# Minibinder variants against a SAM-dependent methyltransferase from Hyphomonadaceae

Target sequence: MSLKRSWLLKERVVLDQPSEGYRAGLDAVLLAAALRLNKPDERLLEAGCGAGGALFCAASRLSEAHFTGLERDSAMLELTASNIALNNVAGRVSVVLGDVADRSQHLLNGFDHVFSNPPYFRPDAIQAVHPGRQGAYLADVGLEDWLKFMLHTVRPRGRITLIHRAGELARILGFMESRFGEIEIMPIRSRRGMPAKRVIVTGRKGLRRGEVLLHDGLVLFDGPDQPTARAEAIYAGGALSWNQEDLN

Starting binder sequence: MSFRKFKSRSEYRNARYKLSLFFANVAWDSGDSLEEIIKSYRKEIEELKKQGLNELAEVAQEILDEFM

In silico complex, binder last:
Amino acid sequence: MSLKRSWLLKERVVLDQPSEGYRAGLDAVLLAAALRLNKPDERLLEAGCGAGGALFCAASRLSEAHFTGLERDSAMLELTASNIALNNVAGRVSVVLGDVADRSQHLLNGFDHVFSNPPYFRPDAIQAVHPGRQGAYLADVGLEDWLKFMLHTVRPRGRITLIHRAGELARILGFMESRFGEIEIMPIRSRRGMPAKRVIVTGRKGLRRGEVLLHDGLVLFDGPDQPTARAEAIYAGGALSWNQEDLN
Amino acid sequence: MSFRKFKSRSEYRNARYKLSLFFANVAWDSGDSLEEIIKSYRKEIEELKKQGLNELAEVAQEILDEFM
């Protein structure tokens, strides 16, 4: 396996990952920044943690919280364990072998917060995906299976948070509206005035459905060398604020 | 070397860092293939030149050359 070392959050986080990870860090940073805790020492699960990018970014900011990553590929699990040691977070971050398609009883209601960057399958790229690379089975373990796993593993009144393509928003809300309350949507735009291509969605298990809150959103750039002040703070390790009504 | 067109090495590194974040996002948005990502990078570099931002365009070209 060919590895590339990346440094995230102004070098507070180091990550070894497969060489084809040229975009993996962006969504991991955004997802980690979006996590909101009800108490500082929450126990969190990442469904499908890969090399651990989001785990380490979250652990860097949420210093009293405890994280478990679920990963089905044993070789990737070993890489994640190596990255845990590299970041010196073995006391608060662990990784376990598991598959989101397997909703085992011992994981039921096990976590205060469950978060994920579920994979997405692009139909126009299906011929490029080698069967041994699990493209066909990733299509069979679709977005709904990921959402079912997150629902299974989060405790009653606990929170889920996910980042995904904005094009899947209707499916995400269709699943969540009868199962979660306090649903909030953070659109993410590359530039002002452009459609959001990503969303971050959060909700709390078993709460009575209320109004869905659609936030103004996060704009990443004002120009090529001009990340917005909000984005720059996030890339430096800060939180994504959900309750900011006026961003200077 | 593009850093000579900046007032300091620190200013050059900061500009390069911010452009690297921007181009990672361009790659995400372009997403389908290496060829489409490169095409999008080149489009952004040409836009910088059209705006008269030649120092930034040179740094962006360095990022593209290392990407390829």

All structures and binding effects described here are predicted by computation, not measured in the laboratory.

(1) The starting binder is the first template, the design to which replacements are made. The first candidate carries Phe22→Val, Asp29→Tyr and Ile37→Met. In helix 1, Phe22 lies against target Arg191, Phe221, Gly223 and Pro224, and Asp29 hydrogen-bonds to target Ser190; Ile37 in helix 2 has no consistent contact. The candidate is predicted to bind far worse. It cannot be placed reliably on the target; losing the broad aromatic ring is one plausible cause.

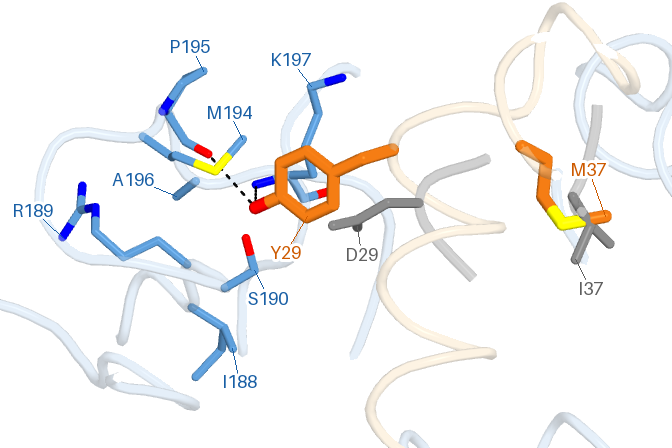
Asp29→Tyr and Ile37→Met, with old side chains in gray, new ones in orange and target residues, including Ser190, Met194 and Lys197, in blue. In every panel, a dashed line is a polar contact in that particular model; the text counts only contacts that most of the models share.

(2) Glu44→Asn and Leu48→Pro alter helix 2, where Glu44 forms a salt bridge with target Arg191 and Leu48 rests on target Pro224. The calculation strongly disfavors the pair. No dependable binding geometry emerges. Asparagine lacks the complementary charge and proline tends to break helices, so either could be responsible.

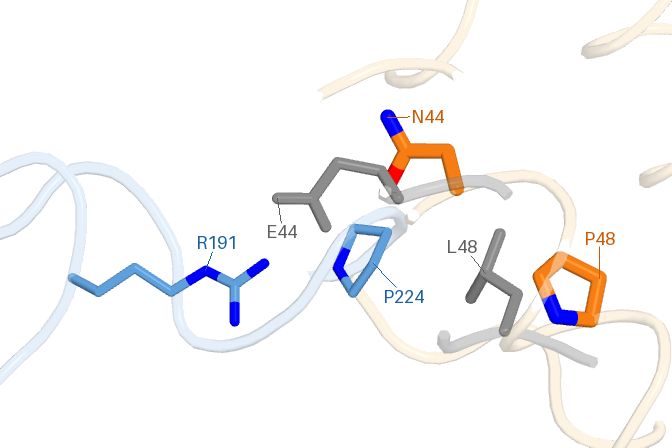
Glu44→Asn and Leu48→Pro, overlaid on the template's pose, with target Arg191 and Pro224.

(3) Lys18→Glu and Leu19→Lys change neighbors in helix 1. Lys18 contacts target Asp225 and Pro227 and pairs with Glu232, while Leu19 meets target Pro224 and Asp225. The result is a large predicted loss. The binding mode is unresolved, but glutamate at position 18 would probably be repelled by this acidic patch.

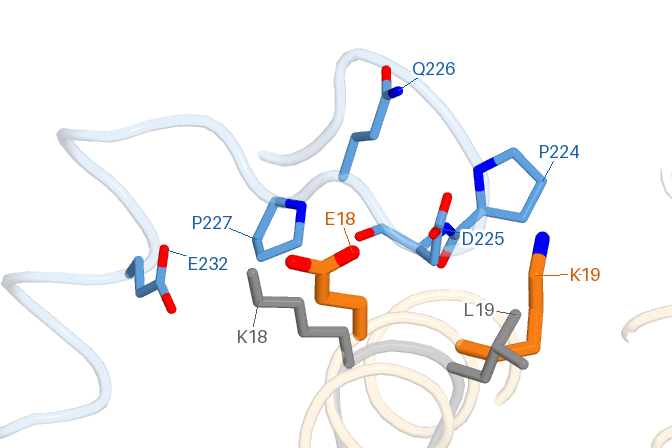
Lys18→Glu and Leu19→Lys, overlaid on the template's pose, with target Pro224, Asp225, Pro227 and Glu232.

(4) Ser30→Pro in helix 1, Ile37→Val in helix 2 and Leu53→Glu in a loop replace residues with no lasting target contact. The predicted effect is strongly negative. With no reliable complex, contacts cannot explain it; proline in a helix or altered hydrophobic packing may disturb the binder's own fold.

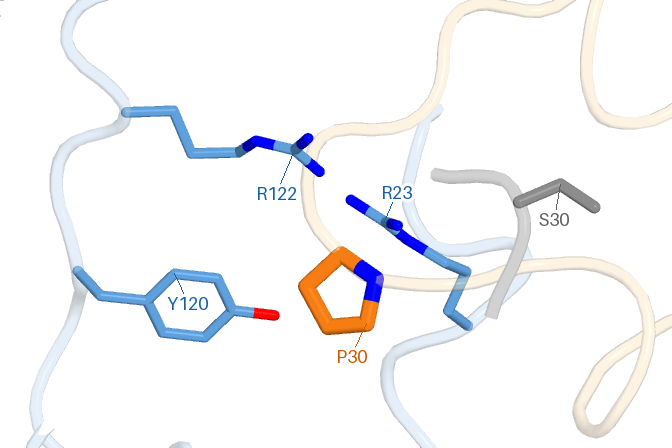
Ser30→Pro, overlaid on the template's pose, with target Arg23, Tyr120 and Arg122.

(5) This candidate combines Ala27→Trp, Asp32→Tyr and Leu56→Lys. Ala27 in helix 1 grazes target Arg23, the loop residue Asp32 forms a salt bridge with target Arg122, and Leu56 in helix 3 contacts target Asp225. Binding is predicted to be much worse. The binder's position is uncertain, and tryptophan may simply be too large for the space alanine occupies.

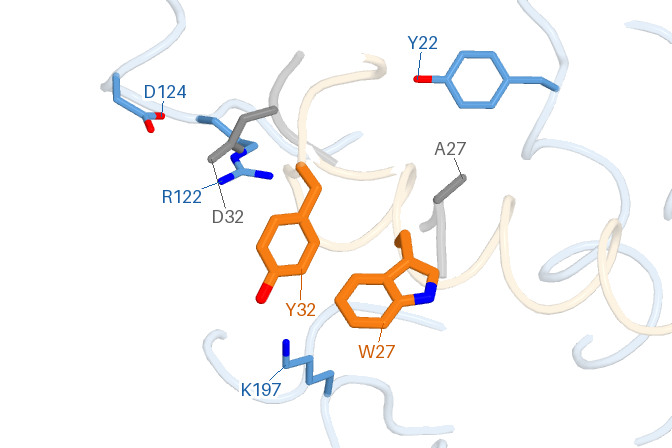
Asp32→Tyr and Ala27→Trp, overlaid on the template's pose, with target Tyr22, Arg122, Asp124 and Lys197.

(6) Lys18→Gln, Leu21→Ile and Leu48→Phe are made together. Lys18 engages target Asp225, Pro227 and Glu232, Leu21 in helix 1 sits against target Phe221 and Tyr235, and Leu48 meets target Pro224. The set is predicted to be very harmful. No trustworthy arrangement results, perhaps because a salt bridge is removed while fitted hydrophobic side chains change shape.

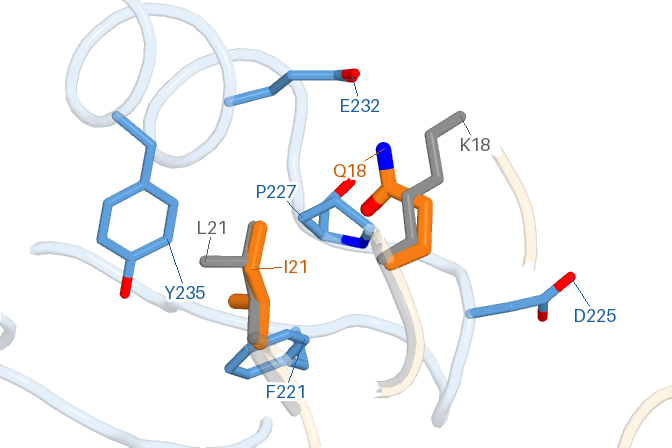
Lys18→Gln and Leu21→Ile, overlaid on the template's pose, with target Phe221, Asp225, Glu232 and Tyr235.

(7) Ala24→Gln replaces a helix 1 residue without a regular target partner, and Leu56→Gln one that leans on target Asp225. The candidate is predicted to bind far better and becomes the template. Gln24 hydrogen-bonds to the backbone of target Leu26, while Gln56 only brushes Asp225. Binder Arg13 and Tyr17 gain contacts with target Trp7 and Leu8, although some packing elsewhere is lost and binder Arg16 approaches the like-charged target Lys4. Glutamine's reach to the backbone probably anchors helix 1, but neither replacement is tested alone.

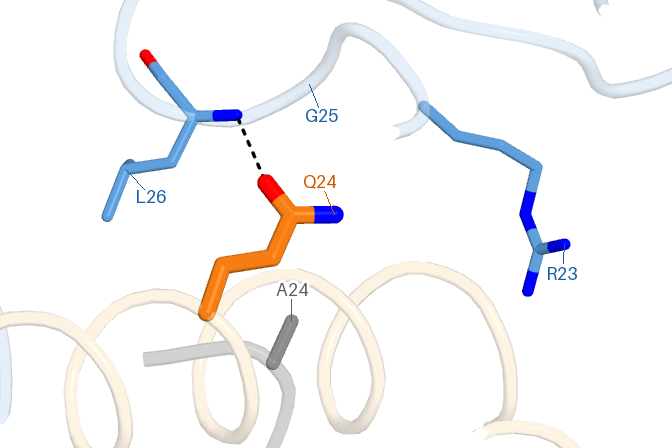
Ala24→Gln with target Arg23, Gly25 and Leu26.

(8) Lys18→Arg and Glu44→Val are made in this template, where Lys18 contacts target Pro227 and Glu44 only skims target Arg191 and Pro224. The calculation disfavors the candidate. Arg18 keeps Pro227 and adds a salt bridge to target Asp225, and Val44 meets Pro224. However, binder Arg13 loses target Trp7 and binder Asp32 loses its bridge to target Arg122, which may outweigh the local gains.

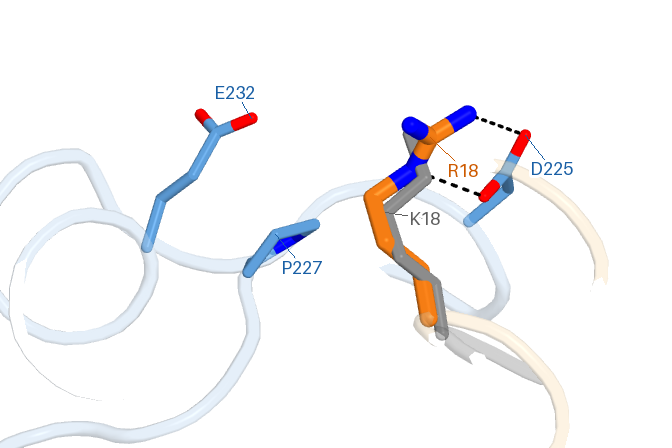
Lys18→Arg with target Asp225, Pro227 and Glu232.

(9) Phe22→Met and Asn25→Ile both fall in helix 1. Phe22 covers target Phe221 and Pro224; Asn25 touches target Leu26 and Phe221 and hydrogen-bonds to Ser190 and Arg198. A large loss is predicted. Met22 retains only Phe221, Ile25 lies against target Leu220 and Phe221, and the binder shifts, losing target Trp7 and Leu8. A missing ring or a branched side chain at position 25 could unseat the helix.

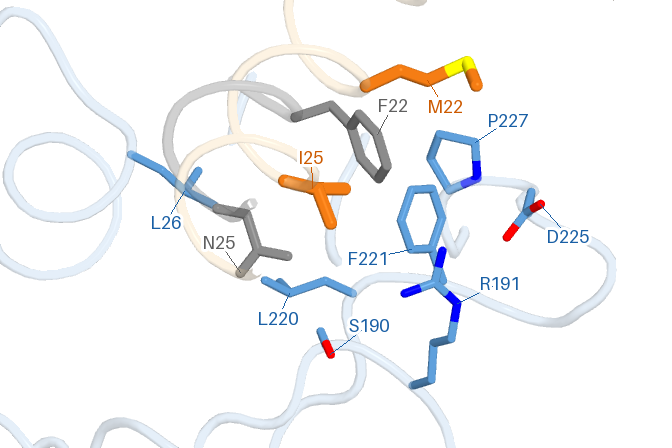
Asn25→Ile and Phe22→Met with target Leu26, Ser190, Leu220 and Phe221.

(10) Phe67→Asp and Met68→His change the binder's C-terminus, where neither residue consistently reaches the target. This candidate is predicted to bind worse. Asp67 gains a salt bridge with target Arg23 and His68 stays unengaged, so the contacts do not explain the loss. The original hydrophobic residues may support the binder's fold.

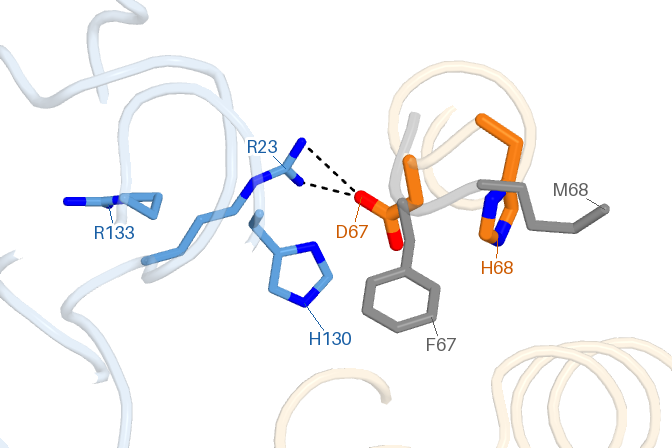
Phe67→Asp and Met68→His with target Arg23, His130 and Arg133.

(11) Ala27→Ile, Phe67→Pro and Met68→Ala also affect positions lacking stable target contacts in the template. The calculation strongly disfavors them. Ile27 meets target Tyr22, and Pro67 and Ala68 make glancing contact around target Arg23, while binder Arg13 loses target Trp7. Added bulk at position 27 or proline in helix 3 may be the cause.

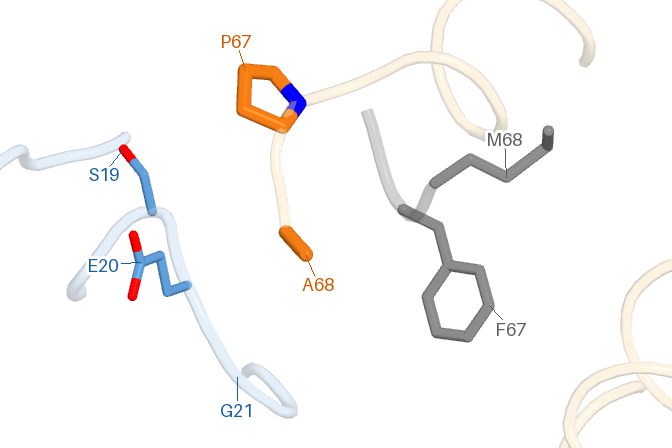
Met68→Ala and Phe67→Pro, with the old binder overlaid on the new pose, and target Ser19, Glu20 and Gly21.

(12) Ala27→Tyr is paired with Ile37→Gln, again at sites without a persistent target partner. Predicted binding is far worse, and no reliable complex is obtained. Each candidate so far that enlarges Ala27 or replaces Ile37 fares poorly, suggesting structural roles, although other replacements always accompany these.

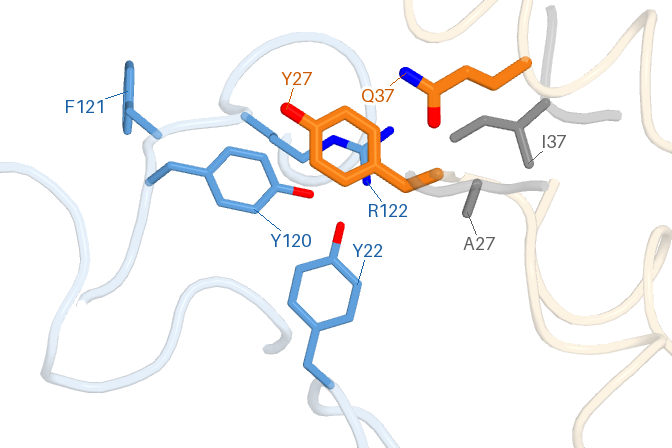
Ala27→Tyr and Ile37→Gln, overlaid on the template's pose, with target Tyr22, Tyr120, Phe121 and Arg122.

(13) This candidate carries Asn25→Ala, Asp32→Gly and Glu66→Asp. Asn25 hydrogen-bonds to target Ser190 and Arg198 and touches Leu26 and Phe221. Asp32 pairs with target Arg122 near the like-charged Asp124, and Glu66 in helix 3 bridges to target Lys4 and Arg23. The predicted effect is positive, and all three replacements enter the template. Ala25 keeps Phe221, Gly32 disengages, and Asp66 keeps Lys4. Binder Gln24 and Trp28 gain packing against target Leu26, and binder Phe22 regains target Arg191. A smaller residue 25 may let its neighbors settle closer, offsetting the lost hydrogen bonds, though its contribution is not isolated.

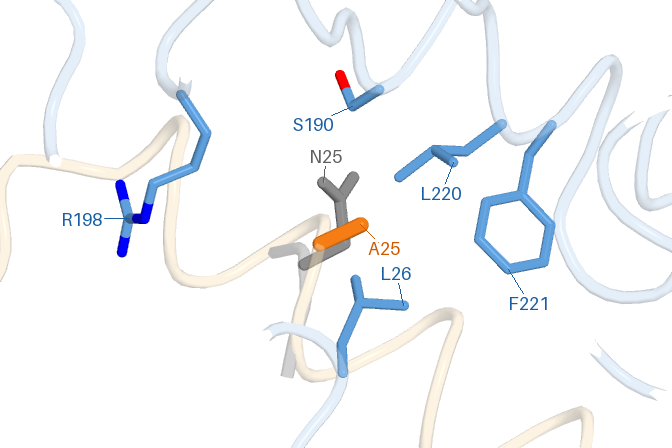
Asn25→Ala with target Leu26, Ser190, Arg198 and Phe221.

(14) Phe23→Leu in helix 1 joins Lys39→Glu and Gln51→Lys in helix 2. Only Gln51 reaches the target, lightly, at Pro224. The replacements are predicted to be harmless but no help, and are not kept. Lys51 remains marginal and the others stay off the interface, which probably explains the tolerance. Target Arg191 exchanges binder Phe22 for binder Val26 and Asp29.

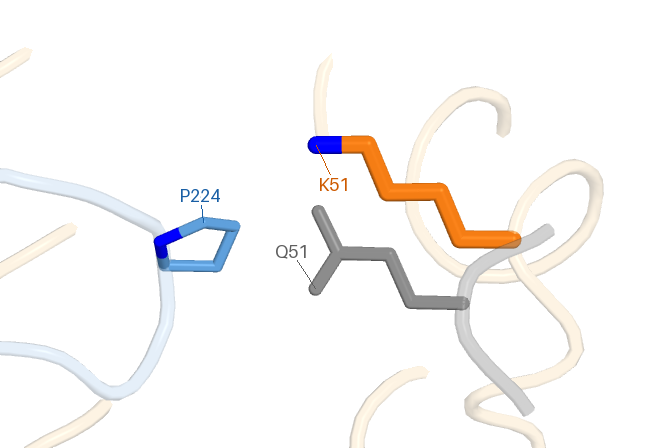
Gln51→Lys with target Pro224.

(15) Gln24→Trp and Trp28→Glu alter successive turns of helix 1. Gln24 hydrogen-bonds to the backbone of target Ala24 and Leu26, while Trp28 lies among target Leu26, Ile188, Lys197, Arg198 and Leu220. The predicted loss is large. Trp24 rests against target Arg23 and Ala24 without those hydrogen bonds, and Glu28 keeps only Arg198. A ring at position 24 apparently cannot make up for the lost polar anchor and nonpolar packing.

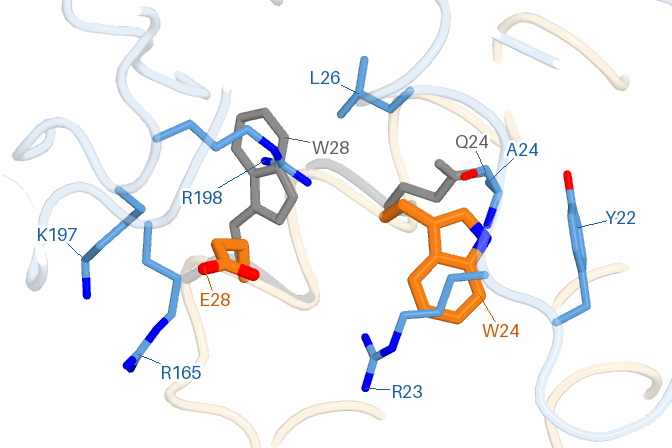
Trp28→Glu and Gln24→Trp with target Arg23, Ala24, Leu26, Lys197 and Arg198.

(16) Leu21→Phe, Leu48→Ala and Asp66→Asn span all three helices. Leu21 contacts target Leu26 and Tyr235, Leu48 meets target Pro224, and Asp66 pairs with target Lys4. The candidate is strongly disfavored by the calculation. Phe21 reaches further, adding target Leu8, Gly25, Val29 and Phe221, but Ala48 loses Pro224, Asn66 loses the salt bridge, and binder Tyr17 releases target Leu9. The larger ring may displace Tyr17, or the other losses may dominate.

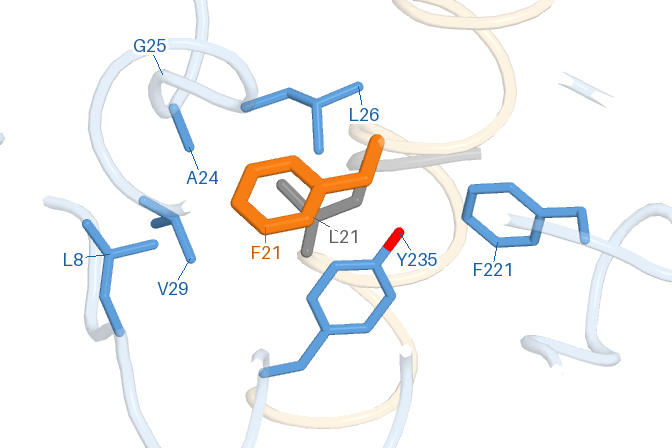
Leu21→Phe with target Leu8, Leu26, Val29, Phe221 and Tyr235.

(17) Phe22→Gln and Trp28→Asp replace aromatic residues of helix 1. Phe22 contacts target Arg191, Phe221, Gly223 and Pro224, and Trp28 occupies the site around target Leu26, Ile188 and Leu220. The pair is predicted to be very harmful. Gln22 retains Phe221 and Pro224, while Asp28 contacts only target Arg198, forming a salt bridge. That charge pair seems a poor substitute for buried aromatic surface.

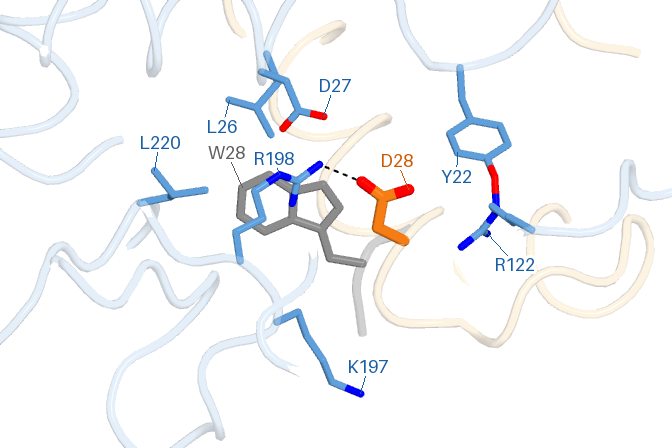
Trp28→Asp with target Leu26, Lys197, Arg198 and Leu220.

(18) Asn14→Gln, Gln24→Leu and Leu48→Val are combined. Asn14 in helix 1 touches target Lys10, Gln24 bonds to the backbone of target Ala24 and Leu26, and Leu48 rests on target Pro224. The candidate is predicted to bind far worse. The new side chains still touch Lys10, Leu26 and Pro224, respectively, but leucine cannot make glutamine's hydrogen bonds, the likeliest of the possible causes.

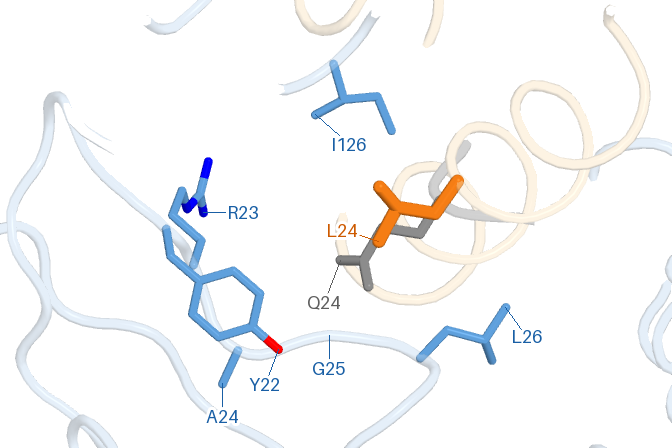
Gln24→Leu with target Ala24, Gly25 and Leu26.

Candidate 13 ranks best overall and is predicted to bind far better than the start, with a confidently modelled interface. It carries Ala24→Gln, Asn25→Ala, Asp32→Gly, Leu56→Gln and Glu66→Asp.

Final binder sequence: MSFRKFKSRSEYRNARYKLSLFFQAVAWDSGGSLEEIIKSYRKEIEELKKQGLNEQAEVAQEILDDFM

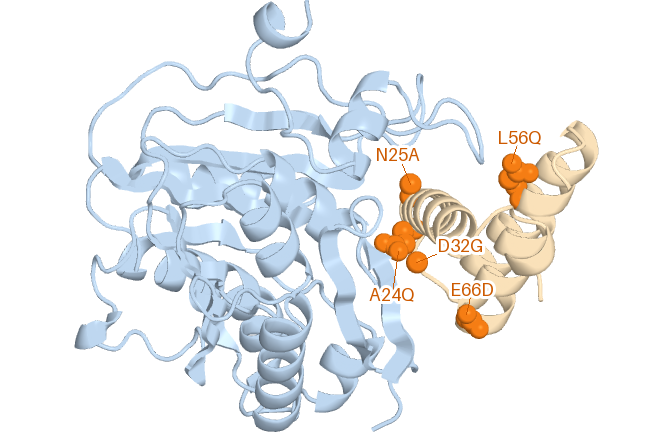
The whole final complex, with the target in pale blue, the binder in pale orange and side chains that differ from the start as orange spheres.

The predictions favor an interface carried by binder helix 1, although grouped replacements make each positional preference an inference. They favor aromatic residues at position 22, against target Phe221 and Pro224, and at 28, among target Leu26, Ile188 and Leu220. Between these, glutamine at 24 bonds to the target backbone and a small residue at 25 fits against target Phe221. Binder Tyr17 and Leu21 extend the surface to target Leu8, Leu9 and Tyr235, while binder Lys18 and Leu48 meet target Pro227 and Pro224. Acidic binder residues at 29, 44 and 66 complement target Ser190, Arg191 and Lys4, respectively.

The calculations disfavor candidates that remove the rings at binder positions 22 or 28, give up the amide at 24, enlarge Ala27, shorten Leu48, replace Ile37 or Phe67, or put proline in a helix. They favor preserving the central packing and backbone hydrogen bonds over adding salt bridges at the edge.